Client: The target is the hydrogenase maturation factor HypA from Halobacteria: MHELSIASRLVDRALSAADEHDADDVEALAIDVGRAAHVNPDQLQFCLETAVDETIAADATIDIETVSPRARCDCGWDGEPDRLEETIAYAPDVRCPDCGKRAELVAGRECRLRSIEIPDANATEASS

The starting nanobody, numbered sequentially: QVQLAETGGGLVQPGGARTLSCAASESISGIPTVGWYRQAPGKPRELVAEIHPGGTPTYGDSLKGRFTISRDNAANTVNLQMNNLAPEDTALYYCNAIIAALGVHVLYWGQGTQVTVSS

Predicted starting complex, target first:
Amino acid sequence: MHELSIASRLVDRALSAADEHDADDVEALAIDVGRAAHVNPDQLQFCLETAVDETIAADATIDIETVSPRARCDCGWDGEPDRLEETIAYAPDVRCPDCGKRAELVAGRECRLRSIEIPDANATEASS
Amino acid sequence: QVQLAETGGGLVQPGGARTLSCAASESISGIPTVGWYRQAPGKPRELVAEIHPGGTPTYGDSLKGRFTISRDNAANTVNLQMNNLAPEDTALYYCNAIIAALGVHVLYWGQGTQVTVSS
């Protein structure tokens, strides 16, 4: 499954970043998902919750944020392209609304781990 | 792993001033972003101030220029100078650090220090 493979990669990256900092626990994962990434955020959420099981991130809060697409044109236009989903599927070009030239998609295809939160090593009194 | 310890909290009279300090277990000069957040009872945690690479500060909207954040490399602290304190500033104040690892931001939080402004 596409989302399961993505979830596994994101969790591996979170665990690697945590390991670089010698962390024993991860409290939160924050993920960016572009609207042009062809990823279902609800499916990804479920897959992430499964992938963290039995890891140091098992109890982490998972926060997925949807990223709006953004394109840039040589003419100086910079903005959100219209009809991105239709354009990407059958026309790989994004077109500038001002001049009609091919524009470059600079955001909206990402699916990435933005951040993790690590608890304070001295915060061990969560007894109640 | 970075450990953060806040000091300087306590009881303050209205109109008073207080300096909070955040000490890190690693060199503060090597930590890209360090800041202060606060949480009053029943309210969400909100940004008070943070200092970015290059020393540029960012402040929360509600502080109206009363607070100043600074990085003290010699003392290895990030300090929050708070002036003209009011009862509305009563909250638990947290230090926060953000470090990049493998293209990921790793966020650390201190345990917090209480500031109480008597009415």
């Amino acid at each position: 499954m596409h989302e399961l493979s993505i979830a596994s990669r994101l969790v591996d990256r979170a665990l690697s970043a945590a390991d670089e900092h010698d962390a024993d626990d991860v409290e939160a994962l924050a993920i960016d998902v572009g609207r042009a990434a062809h990823v279902n955020p609800d499916q990804l959420q479920f897959c992430l919750e499964t992938a963290v099981d039995e890891t140091i991130a098992a109890d982490a809060t998972i926060d997925i944020e949807t990223v709006s697409p953004r394109a840039r044109c040589d003419c100086g236009w910079d903005g959100e392209p219209d009809r991105l989903e239709e354009t990407i599927a059958y026309a790989p070009d994004v077109r500038c609304p001002d001049c009609g030239k091919r524009a470059e998609l600079v955001a909206g295809r990402e699916c990435r781990l933005r951040s993790i939160e690590i608890p304070d090593a001295n915060a061990t009194e969560a007894s109640s | 792993q970075v450990q953060l310890a806040e000091t300087g909290g306590g009881l303050v009279q209205p109109g008073g001033a207080r300096t909070l300090s955040c000490a890190a277990s690693e060199s503060i000069s090597g930590i890209p972003t360090v800041g202060w957040y606060r949480q009053a009872p029943g309210k969400p945690r909100e940004l008070v101030a943070e200092i970015h690479p290059g020393g540029t500060p960012t402040y929360g909207d509600s502080l109206k220029g009363r607070f100043t954040i600074s990085r003290d490399n010699a003392a290895n602290t990030v300090n929050l100078q708070m002036n003209n304190l009011a009862p509305e500033d009563t909250a638990l104040y947290y230090c926060n650090a953000i470090i990049a690892a493998l293209g990921v931001h790793v966020l650390y939080w201190g345990q917090g220090t209480q500031v109480t402004v008597s009415s």

Consultant: All structures and outcomes here are computed, and no affinity is measured.

Client: What do the nanobody mutations L102S, L107H and Y108H do in CDR3? L102 touches target R13 and S16, L107 pairs backbones with target I116 and I118, and Y108 contacts target H21 and I118.

Consultant: Predicted affinity is about unchanged, so the starting design remains the parent. S102 adds a hydrogen bond to target E20, H107 loses the I118 pairing, and H108 keeps tyrosine's contacts. Gain and loss may cancel.

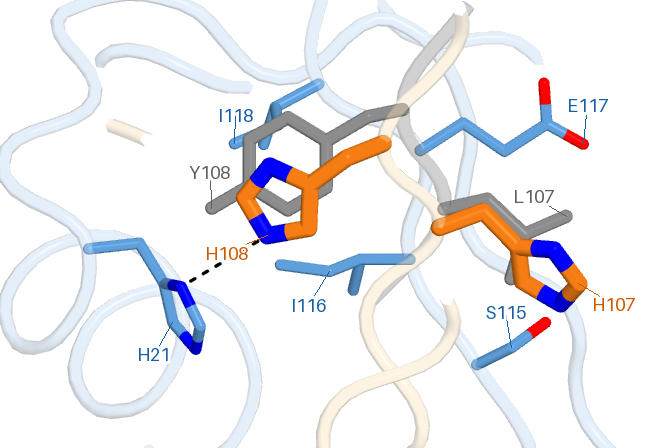
L107H and Y108H near target H21 and S115 to I118, with old side chains gray, new ones orange and target residues blue. These views use one predicted model apiece and draw its polar contacts as dashes; a bond that most other predictions lack is treated as absent in the text.

Client: And I99A, H105Q and L107K? I99 rests against target H21, while H105 and L107 run along the target strand from R114 to I118.

Consultant: This variant is predicted to strengthen binding and becomes the parent. A99 only grazes H21, but the backbone pairing holds and K107 lies against S115 and E117. Lysine may suit that acidic neighbor, though no mutation is isolated.

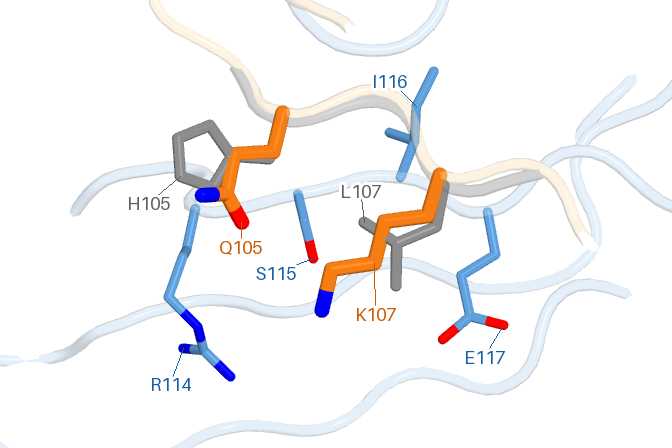
L107K and H105Q beside target R114 to E117.

Client: What about L102F and Y108T? L102 now meets R13, S16 and E20 on the target helix, and Y108 hydrogen-bonds to target H21.

Consultant: Predicted affinity is higher, and both carry forward. F102 reaches target A17, while T108 trades H21 and I118 for D120. Nanobody V2 and L4 gain hydrogen bonds to the target loop at A121 and D120, perhaps because the smaller threonine makes room.

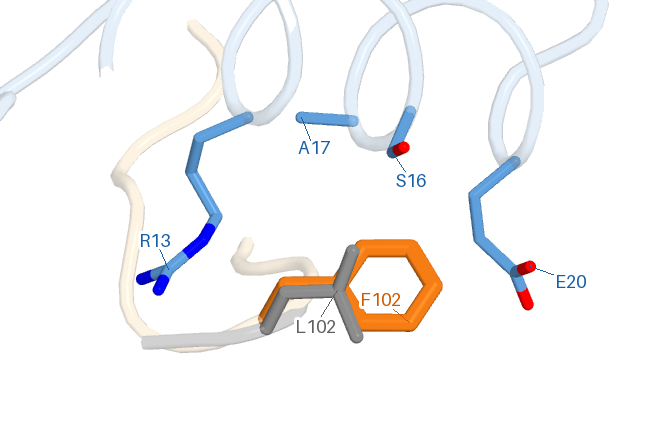
L102F with target R13, S16, A17 and E20.

Client: Suppose we make A100N and K107H. A100 just brushes target H21, and K107 contacts target S115 and E117.

Consultant: That comes out behind in the prediction, so the parent stays. N100 has no lasting contact, and H107 keeps its backbone bonds but loses S115. Histidine's shorter reach and weaker charge may contribute.

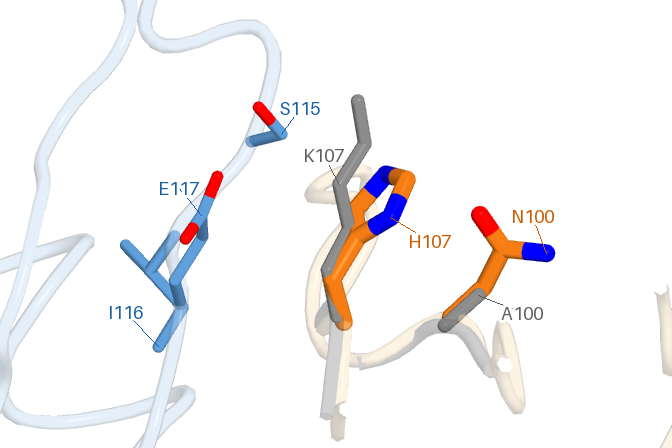
The K107H and A100N variant near target S115, I116 and E117.

Client: How about I31F with F102L? I31 in CDR1 has no stable target contact, while F102 covers target S16, A17 and E20.

Consultant: The prediction is essentially level, leaving the parent in place. F31 makes no stable contact either, and L102 exchanges A17 for side-chain packing with R13. Leucine seems to serve this helix about as well as phenylalanine.

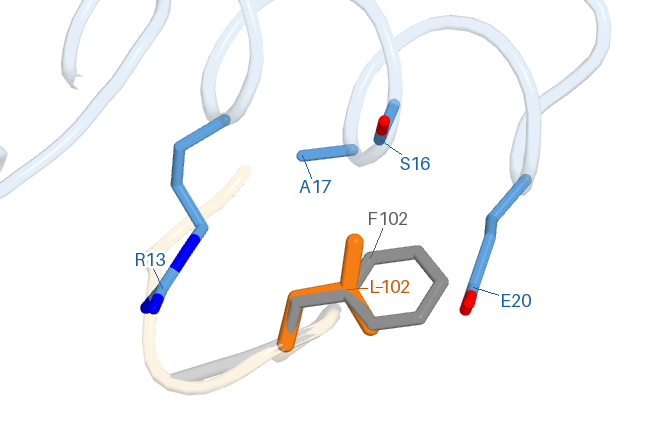
F102L against target R13, S16, A17 and E20.

Client: Take V104S, V106I, K107R and T108L. On the target, V104 touches R13, L113 and S115; V106 touches H21, I116 and I118; K107 meets E117; and T108 meets D120.

Consultant: These are expected to reduce affinity sharply and are dropped. No reliable binding arrangement emerges. Serine may remove useful nonpolar packing at 104, but any of the four could contribute.

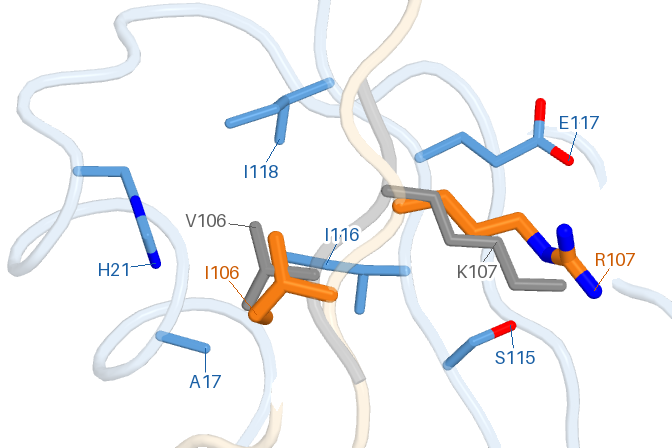
V106I and K107R near target A17, H21 and S115 to I118.

Client: What happens with A101V, F102Y, G103L and V104I? A101 sits against target A17 and E20, F102 and V104 both reach target R13, and G103 skims target L113.

Consultant: Predicted affinity is lower, so we keep the parent. V101 retains its contacts, but Y102 lets go of the helix, I104 loses R13, and L103 only grazes target R114. The added bulk may displace the loop tip.

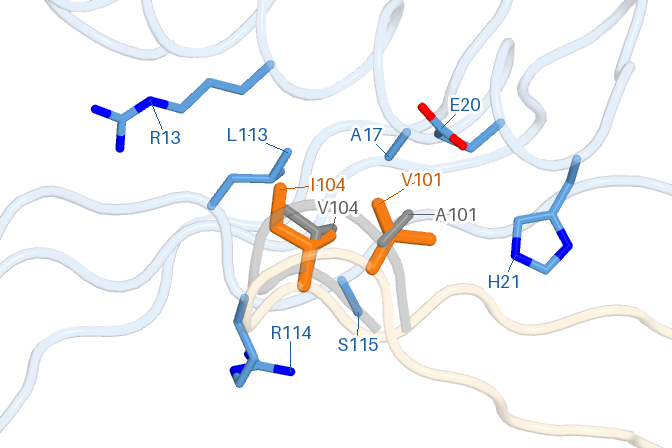
V104I and A101V amid target R13, A17, E20, H21 and L113 to S115.

Client: And F102I with T108A? F102 makes a backbone hydrogen bond with target R13, and T108 leans on target D120.

Consultant: The pair comes out far behind in the prediction and is discarded. The model cannot place the nanobody confidently. Isoleucine branches close to the backbone and may fit the helix poorly, though alanine could also cost the D120 contact.

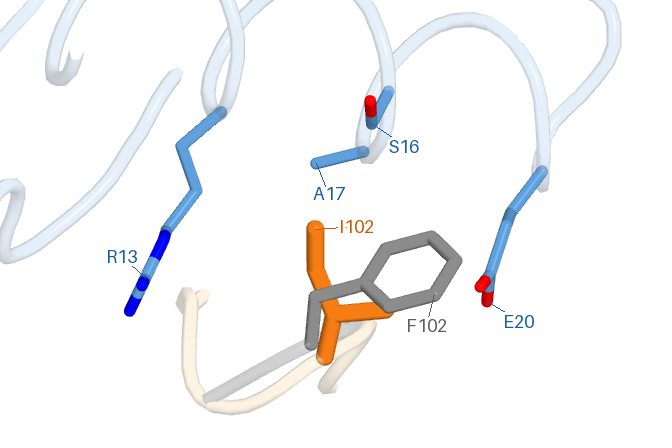
F102I beside target R13, S16, A17 and E20.

Client: Consider A99Q, A101G, G103W and K107L. A99 and G103 lightly touch target H21 and L113 respectively, A101 meets the helix, and K107 lies along the strand.

Consultant: They are predicted to weaken binding greatly, and none is kept. Without a dependable structure, I can only suggest that removing one glycine and adding another upsets the loop. Leucine at 107 docks in the starting design, so it is unlikely to be the whole explanation.

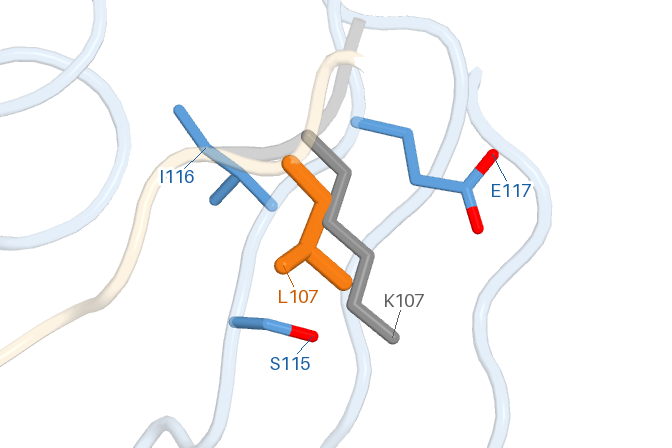
K107L next to target S115, I116 and E117.

Client: What of G103A, V104K and T108K? G103 and V104 lie by target L113, and T108 by target D120.

Consultant: Predicted affinity is much lower, with no trustworthy placement, so the parent stands. Lysine at 104 would put positive charge near target R13, which could outweigh any attraction between K108 and D120.

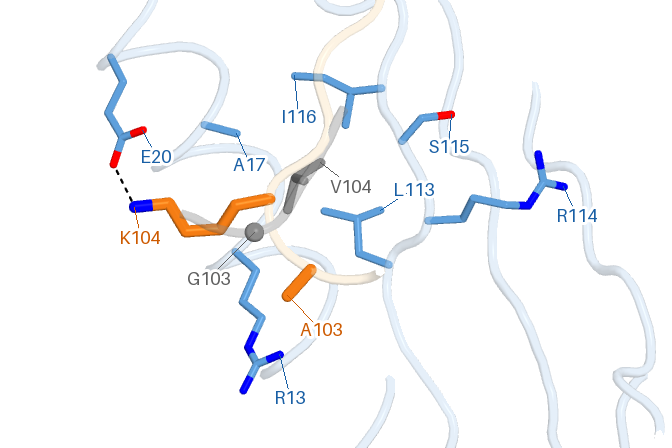
V104K and G103A near target R13, A17, E20 and L113 to I116.

Client: How do A101W and V106N fare? A101 contacts target A17 and E20, and V106 nestles against target H21, I116 and I118.

Consultant: They fall far behind in the prediction and are set aside. The docking is uncertain, but tryptophan may crowd the helix, and asparagine is probably too polar for the isoleucine patch.

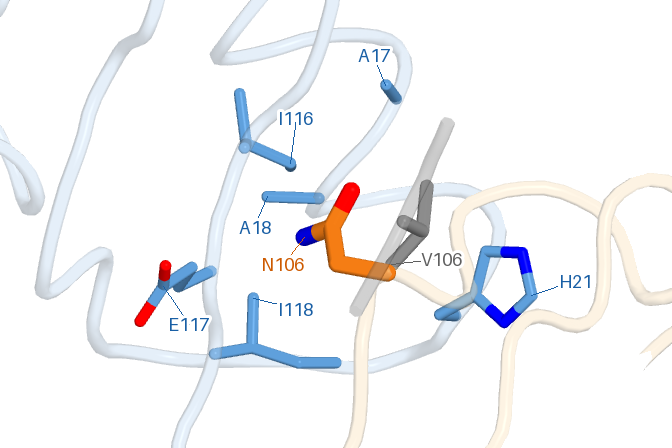
V106N overlaid on the parent's pose, with target A17, A18, H21 and I116 to I118.

Client: Now A101P, G103N, Q105R and K107R? A101 faces the target helix, G103 brushes target L113, and Q105 and K107 pair with the target strand.

Consultant: Expect a large drop in affinity, so the parent is retained. No convincing complex forms in the model. Proline could distort the loop, and R105 might repel target R114, but the causes cannot be separated.

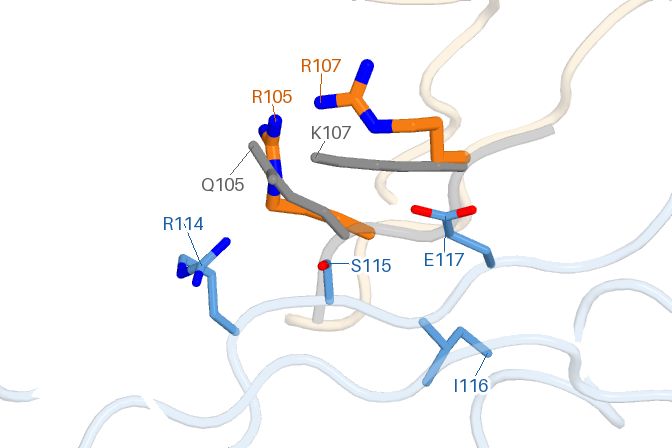
Q105R and K107R superimposed on the parent's pose, beside target R114 to E117.

Client: What about F102I, G103S, K107R and T108I? Their present target partners include R13, L113, S115 and D120, respectively.

Consultant: Predicted affinity is far lower, and these are not adopted. I108 reaches target I118 and nanobody W109 gains backbone bonds, but I102 leaves the helix, R107 loses S115, and nanobody Q1 loses H21. Extra strand pairing apparently cannot make up for a loosened hold on the helix.

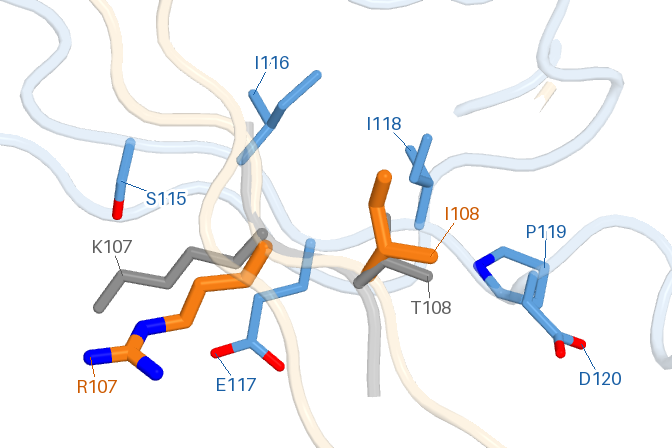
K107R and T108I along target S115 to D120.

Client: And V34M, P53S, A100E and F102L? V34 in CDR1 and P53 in CDR2 have no persistent target contacts, A100 grazes target H21, and F102 lies on the helix.

Consultant: This set is expected to enhance affinity and becomes the parent. M34 and S53 make no lasting contacts, E100 still only grazes H21, and L102 packs against R13, S16 and E20. The contacts do not explain the gain, particularly as the earlier F102L variant is level.

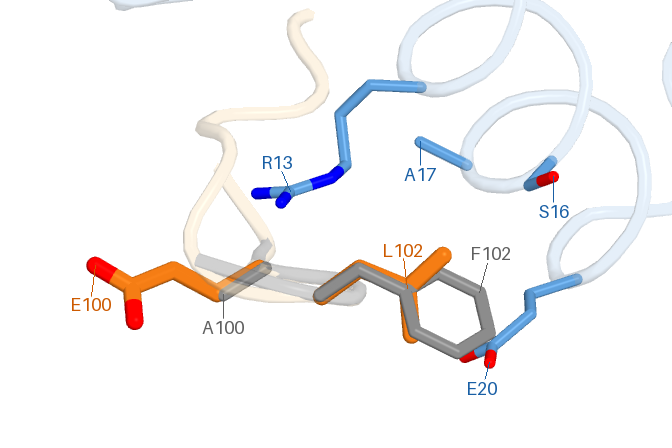
The F102L and A100E variant near target R13, S16, A17 and E20.

Client: What follows from I28L and Q105L? I28 in CDR1 has no regular target partner, while Q105 pairs with target R114 and I116 and touches S115.

Consultant: Binding is predicted to weaken, so the parent stays. L28 has no partner either and L105 keeps the same contacts, while nanobody L102 loses its packing against R13. A polar side chain may suit 105 better, but the contacts say little.

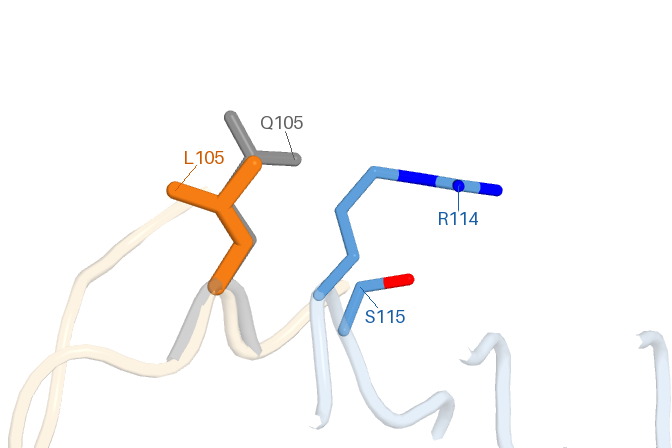
Q105L beside target R114 and S115.

Client: Which design is best overall, then?

Consultant: The one carrying V34M, P53S, I99A, A100E, H105Q, L107K and Y108T: QVQLAETGGGLVQPGGARTLSCAASESISGIPTMGWYRQAPGKPRELVAEIHSGGTPTYGDSLKGRFTISRDNAANTVNLQMNNLAPEDTALYYCNAIAEALGVQVKTWGQGTQVTVSS

Its predicted affinity is far higher than the start's, with moderate confidence in the interface.

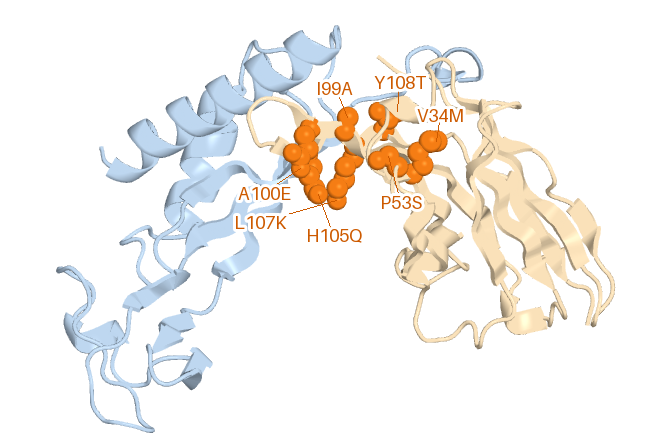
The whole final complex, with the target pale blue, the nanobody pale orange and side chains that differ from the start as orange spheres.

Client: So what does this target want from a binder?

Consultant: The predictions favor a CDR3 that pairs backbones with target R114 to I118 while its tip holds the helix from R13 to H21. On the nanobody, that means small alanine at 101, leucine or phenylalanine at 102, glycine at 103, and nonpolar valines at 104 and 106. Polar glutamine at 105 and lysine at 107 suit target S115 and E117. Threonine at 108 and the nanobody's N-terminus meet the target loop around D120, while W109 hydrogen-bonds to E117.

The predictions disfavor bulk at 101, isoleucine at 102, replacing G103, polar or charged residues at 104 and 106, and arginine at 107. Every variant changes several positions, so these preferences remain inferences.